Substitutions in a minibinder against a DUF2493 domain-containing protein

The surface that the binder covered on this DUF2493 domain-containing protein was a spread of helices and loops, where arginines lay among aromatic and aliphatic side chains. The binder was a 65-residue minibinder with a long N-terminal loop and three helices.

Target sequence: MRKGAQVSKIIIAGSRDIEYYDIERLIENAQANLGFSHISEVVSGCATGIDTLGIKWAEERNIPVKRFPADWERYGRVAGPMRNRQMAEYVGQSGYLVCVWDGKSRGTRNMIEEAKRVGIKRWIERI

Starting binder sequence: QEEEEDDDADERRWFTDEEEELFRQLDGADFERAIRFAILLARADGRFSEDDFEEFMRFVRRLLQ

This is the structural model for those sequences.
């Protein structure tokens, strides 16, 4: 592991109908449990809820945001899963998923499964 | 909680459990093939029908056999 060159891309994802969540605390919990400290880039699917809160958190801190909006009109039911797989492959095995899940959202489940398939370490707060 | 009809929040726009299982089995090369096929199915107008989705899933099944 290279000292000072460690780059941590994180996906901040979760349920779409959450208006408020303490993203700062979510990130602190993820850092403590997964063992990363420097966040070089936040990766987002641009959905409502947790995705949007994560973007705002990153922008307030001048952390770069890489956006992956799904093209639902063009790709229909493939759009979301396609976008989520591309996100997982973009961050790669050295990336992290930081997630808030109500246990029901299929979109959040898909993101978790894509991260798992790649070997991305995951912190999931179940609400 | 408010029920909104955006695409990411619409549970019907996402894979069923069976579709998710098949999609998860695609490796990187097969995923790229599936994406190229989805692009071919999509028209210039961006209209991905239910029939197109059925064709996409049929293609995925062939890749996994």
């Amino acid at each position: 592991m290279r000292k000072g060159a460690q780059v941590s891309k994180i996906i901040i994802a979760g349920s779409r109908d959450i208006e408020y969540y303490d993203i700062e605390r979510l990130i602190e919990n993820a850092q403590a449990n997964l063992g990363f400290s420097h966040i070089s880039e936040v990766v987002s699917g641009c959905a409502t809820g947790i995705d949007t809160l994560g973007i705002k958190w990153a922008e307030e801190r001048n952390i770069p945001v890489k956006r992956f909006p799904a093209d639902w009109e063009r790709y229909g039911r493939v759009a979301g899963p396609m976008r989520n797989r591309q996100m997982a492959e973009y961050v790669g095995q050295s990336g992290y998923l930081v997630c808030v899940w109500d246990g029901k959202s299929r979109g959040t489940r898909n993101m978790i499964e894509e991260a798992k398939r790649v070997g991305i370490k995951r912190w999931i707060e179940r609400i | 909680q408010e029920e909104e009809e955006d695409d990411d929040a619409d549970e019907r726009r996402w894979f069923t459990d069976e579709e998710e299982e098949l999609f998860r089995q695609l490796d990187g090369a097969d995923f790229e093939r599936a994406i190229r096929f989805a692009i071919l199915l999509a028209r210039a107008d961006g209209r991905f029908s239910e029939d197109d989705f059925e064709e996409f899933m049929r293609f995925v099944r062939r890749l996994l056999q």

Nothing here rests on measurement: every structure and every effect was predicted. Each variant was made from the best design so far, the incumbent, and compared with it.

1. Carrying E11Y, the modelled complex appeared far less stable than the incumbent, our starting design. In the binder's long loop, Glu11 had rested against target Ser105 and Arg106 and hydrogen-bonded to the arginine's backbone. The variant could not be placed reliably, but tyrosine may have been a poor substitute for an acid beside a positive residue.

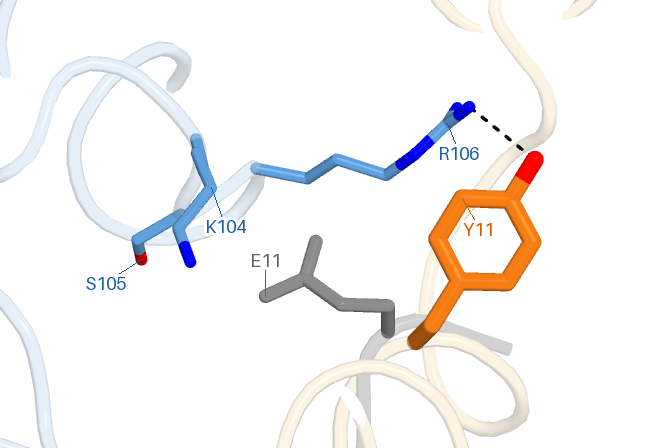
E11Y is shown with target Lys104, Ser105 and Arg106, the old side chain in gray, the new in orange and target residues in blue. These views use one predicted model apiece and draw its polar contacts as dashes; the text counts only contacts that most of the models share.

2. Against the incumbent, E11P+R13S+I39E was predicted to give a much poorer binder. Besides Glu11, it replaced binder Arg13, which had touched target Trp72, and Ile39 in helix 2, which had met target Tyr75. No dependable arrangement emerged. Proline could have distorted the loop, or a charge could have spoiled a nonpolar contact.

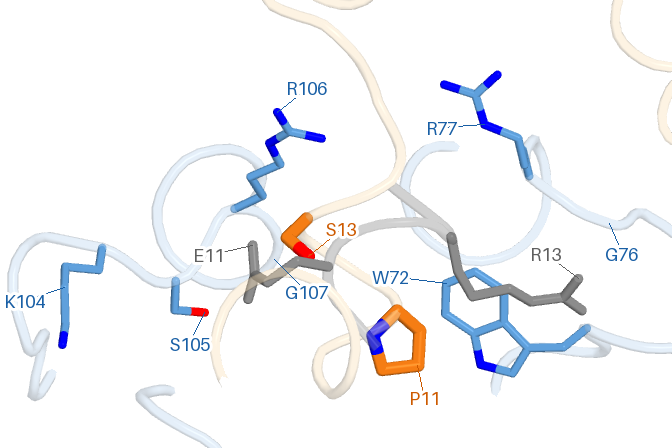
E11P+R13S is overlaid on the earlier pose, with target Trp72, Ser105 and Arg106.

3. With E19K on the binder, predicted affinity fell steeply relative to the incumbent. Glu19, in binder helix 1, had formed a salt bridge with target Arg77. The variant's position was uncertain, but reversing the charge plausibly turned attraction into repulsion.

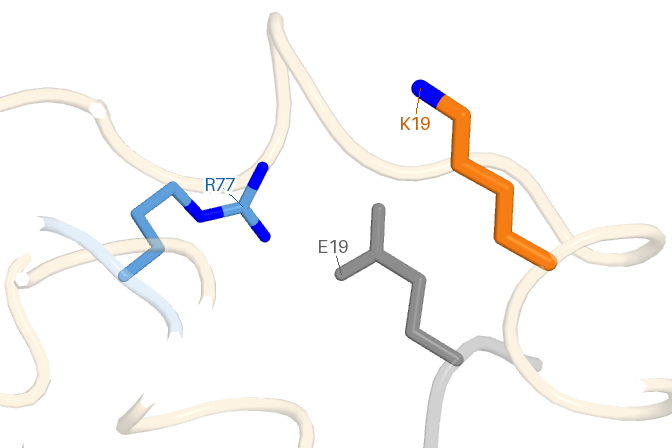
E19K is overlaid on the earlier pose, with target Arg77.

4. Given D8F+E11Y+E20Q, the variant was expected to fall far short of the incumbent in binding. Binder Asp8, in the long loop, had made salt bridges to target Arg16 and Arg83, while binder Glu20, in helix 1, had hydrogen-bonded to target Asn110. Three acids were removed opposite a basic surface, and no clear binding mode remained. Since E11Y had been costly alone, the other substitutions could not be judged.

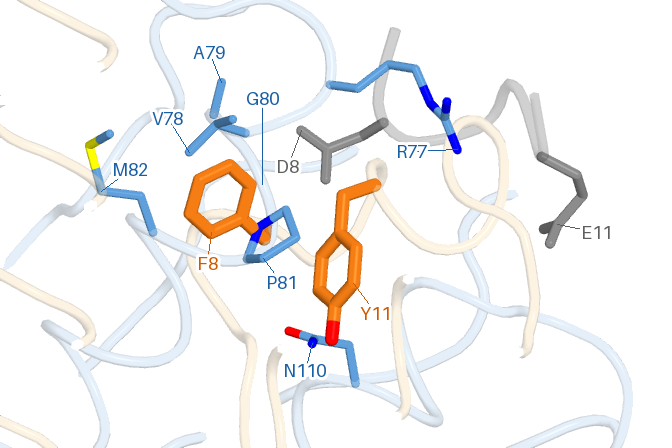
D8F+E11Y is overlaid on the earlier pose, with target Arg77, Pro81 and Asn110.

5. Carrying F31Y+I39Y+F56Y, the computed complex looked much less stable than the incumbent. These positions in binder helices 2 and 3 had lain against target Arg85, Tyr75 and Val78, respectively. Added hydroxyls or bulk may have suited those contacts poorly, though the model was too uncertain to show how.

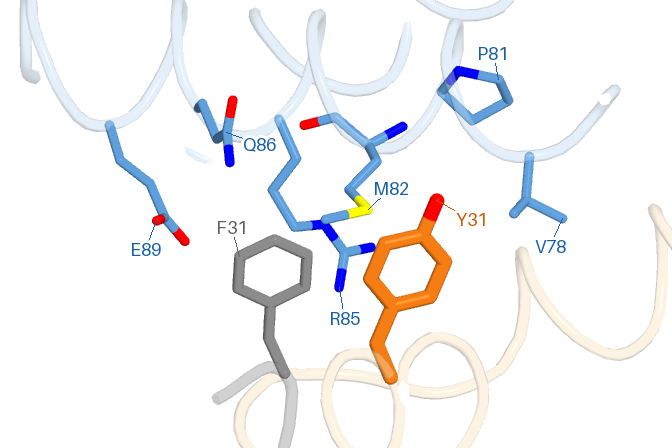
F31Y is shown with target Met82, Arg85 and Glu89.

6. Against the incumbent, Q1N+D8N+L26E was predicted to leave a far weaker binder. Among these binder loop residues, Gln1 had no lasting partner, Asp8 had paired with target arginines, and Leu26 had hydrogen-bonded through its backbone to target Arg85. Asparagine resembles aspartate without the charge, so lost salt bridges were one possible cause, but the new contacts could not be established.

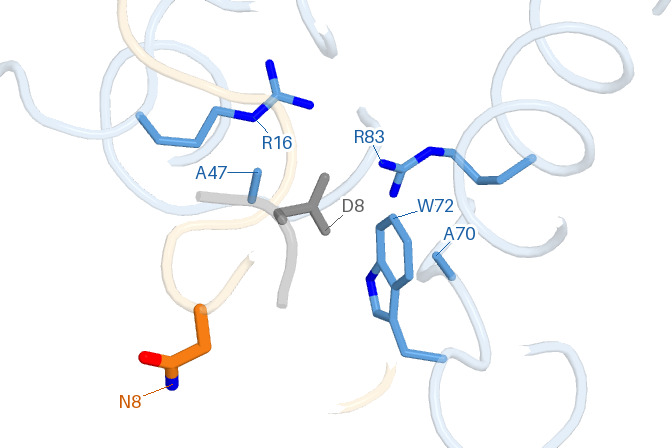
D8N is overlaid on the earlier pose, with target Arg16, Trp72 and Arg83.

7. With R13K+E19D+F48A, computed affinity dropped far below the incumbent's. Binder Phe48, in the loop between helices 2 and 3, had covered target Tyr75, Gly76 and Val78, which alanine could hardly do. The shorter acid at binder position 19 might also have struggled to reach target Arg77. With no trustworthy placement, neither idea could be checked, and the starting design stayed.

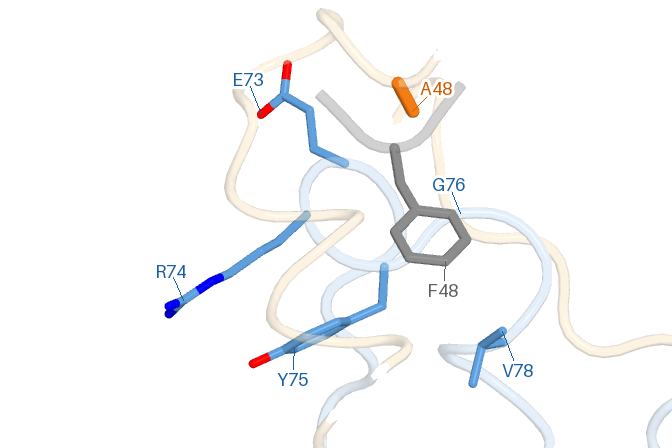
F48A is overlaid on the earlier pose, with target Tyr75, Gly76 and Val78.

8. Given D8E+F23W+A42V, the variant was expected to surpass the incumbent in binding. Binder Glu8 kept the salt bridges to target Arg16 and Arg83, though a backbone hydrogen bond to Arg16 was lost. In helix 1, binder Trp23 retained phenylalanine's contacts with target Pro81 and Arg85, reached Val78 and Met82, and hydrogen-bonded to Glu114, as an indole can and a phenyl ring cannot. In helix 2, binder Val42 added target Arg74 to alanine's contact with Tyr75. Broader packing with charge preserved probably helped, although no substitution was isolated. All three were carried forward.

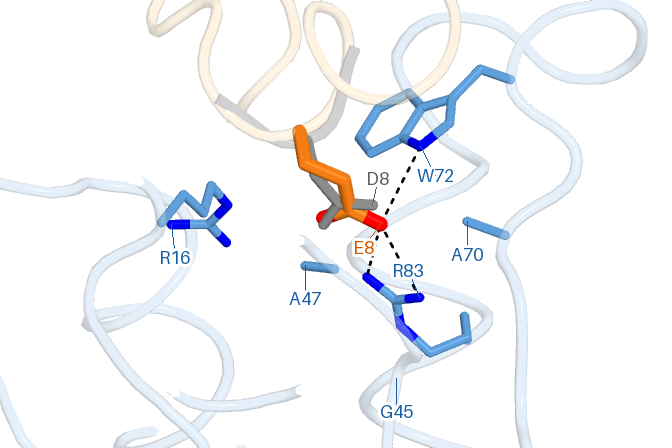
D8E is shown with target Arg16, Ala47, Trp72 and Arg83.

9. Carrying D17I, the modelled complex appeared far less stable than the new incumbent. Asp17, in binder helix 1, had formed a salt bridge with target Arg109, whereas isoleucine found no consistent partner. Losing negative charge or exposing a greasy side chain may have hurt, beyond any effect of the bridge itself.

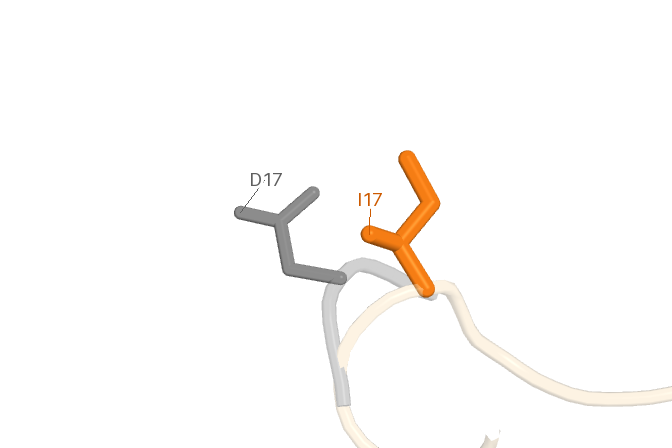
D17I is shown with the old binder laid onto the new pose, and no target residue near enough to draw.

10. Against the incumbent, F48I was predicted to make a better binder. Binder Ile48 kept the contact with target Tyr75 and a backbone hydrogen bond to Arg74, acquired in variant 8, but let go of Val78. Binder Ala38 and Arg47 now met target Tyr75 and Arg74, respectively, suggesting that the smaller side chain let its neighbours settle closer. The bridge from binder Asp17 to target Arg109 disappeared, so it seemed dispensable. F48I was carried forward.

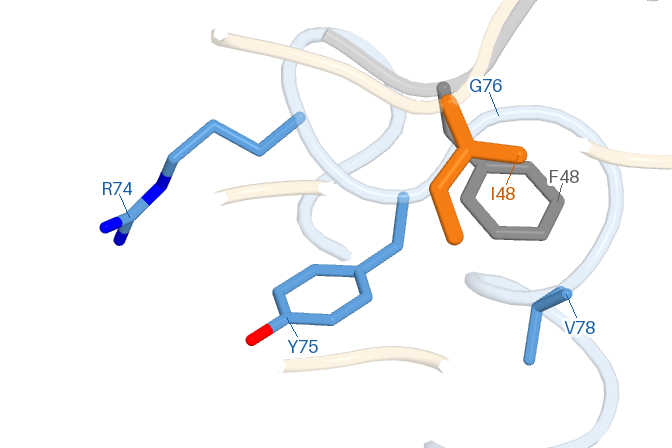
F48I is shown with target Arg74, Tyr75 and Val78.

11. With E11P+W23M+G28Q, predicted affinity decreased sharply from the incumbent's. Binder Gly28, in a loop, had made no regular contact, but Glu11 and Trp23 had hydrogen-bonded to target Arg106 and Glu114, respectively. Proline lacks glutamate's acid and backbone NH, and methionine lacks the indole NH. Either loss might have contributed, but the complex was left unresolved.

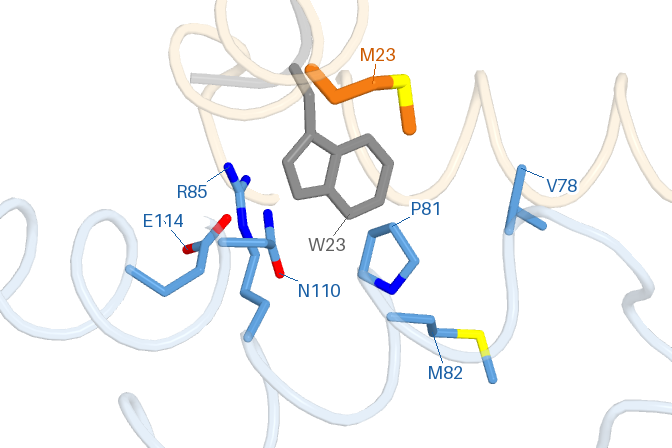
W23M is shown with target Pro81, Met82, Arg85 and Glu114.

12. Given D6T+R12Q+F53I, the variant was expected to roughly equal the incumbent in binding. In the binder's long loop, position 6 lost a glancing contact with target Arg16, and position 12 went from a backbone hydrogen bond with target Arg77 to merely brushing it. In helix 3, binder Ile53 kept target Arg77 but lost Val78. Binder Phe15 picked up both, and the Asp17 bridge returned, perhaps offsetting these and other losses. The incumbent stayed.

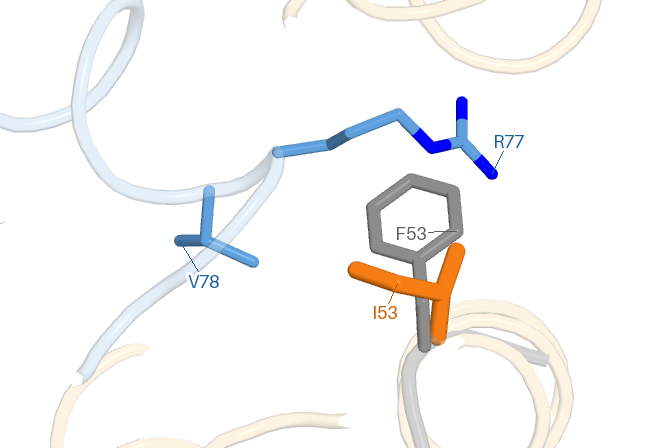
F53I is shown with target Arg77 and Val78.

13. Carrying D7E+W14R+F53I, the predicted complex appeared much less stable than the incumbent. In the long loop, binder Asp7 had touched target Trp72, and binder Trp14 had nestled among target Trp72, Gly80, Pro81, Arg106, Gly107 and Asn110. The variant had no convincing placement. Since F53I had been tolerated in other company, the arginine replacing that ring was the likeliest cause, though it was not tested alone.

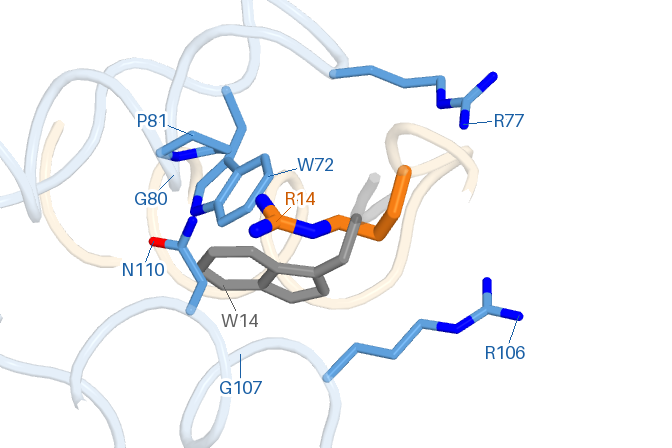
W14R is overlaid on the earlier pose, with target Trp72, Pro81, Arg106 and Asn110.

14. Against the incumbent, E11P+R13S+E20L was predicted to yield a far poorer binder. These binder residues had engaged target Arg106, Trp72 and Asn110, respectively, and leucine could not supply glutamate's side-chain hydrogen bond. As with every substitution of binder Glu11 so far, the binding geometry was uncertain, hinting at a shared cause.

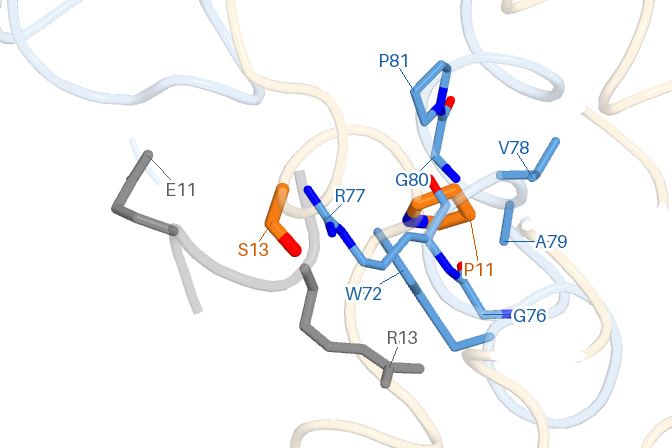
E11P+R13S is overlaid on the earlier pose, with target Trp72, Arg77 and Pro81.

15. With E8S+F15P+I48V, modelled affinity sank far below the incumbent's. Binder Pro15 still touched target Pro81, and binder Val48 kept isoleucine's contacts. Binder Ser8, however, lost glutamate's hold on target Arg16, Ala47, Trp72 and Arg83, and binder Glu11 lost its hydrogen bonds to target Arg106. A short, neutral residue at position 8 may have loosened the loop, though the proline could also have done so.

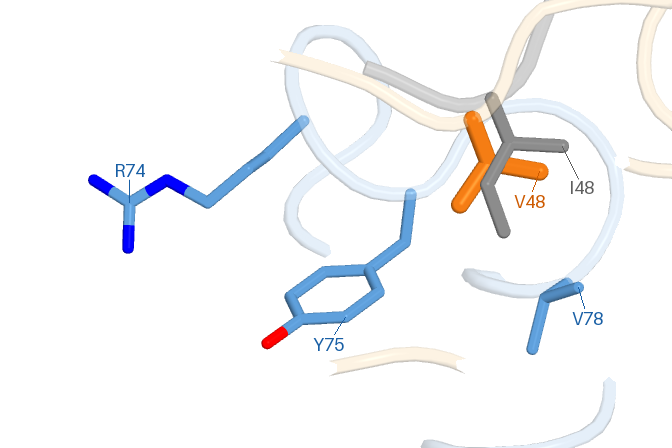
I48V is shown with target Arg74, Tyr75 and Val78.

16. Given F56Y, the variant was expected to bind far less well than the incumbent. In binder helix 3, tyrosine met target Val78 as phenylalanine had. Elsewhere, binder Glu11 and Ala38 slipped off target Ser105 and Tyr75, respectively, while the Asp17 bridge returned. These shifts hardly explained so large a drop. A hydroxyl in nonpolar surroundings may have been costly, both here and in variant 5.

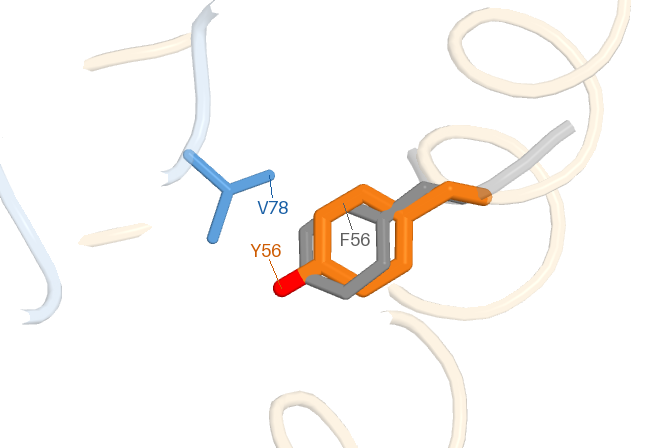
F56Y is shown with target Val78.

The best design overall was variant 10, carrying D8E+F23W+A42V+F48I. It was predicted to bind far better than the start, and its interface was modelled with confidence.

Final binder sequence: QEEEEDDEADERRWFTDEEEELWRQLDGADFERAIRFAILLVRADGRISEDDFEEFMRFVRRLLQ

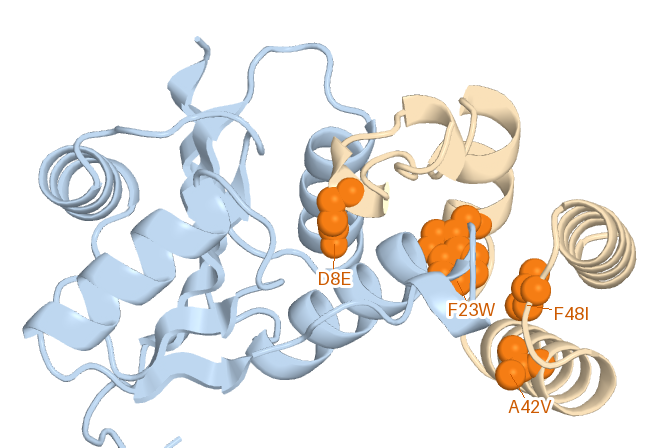
The final complex is shown with the target in pale blue, the binder in pale orange and the side chains of D8E+F23W+A42V+F48I as orange spheres.

So what did this target want? The predictions favored acids at binder positions 8, 11 and 19, facing target Arg16 and Arg83, Arg106, and Arg77, respectively, and aspartate over isoleucine at 17. They favored designs with tryptophan at binder positions 14 and 23, both against target Pro81, although neither was tested alone. Around target Arg74 and Tyr75, the preferred binder had branched nonpolar residues at 39, 42 and 48, with phenylalanine at 56 against target Val78. The changes to avoid, by these predictions, were neutralizing or reversing those acids and putting charges or hydroxyls into the nonpolar contacts.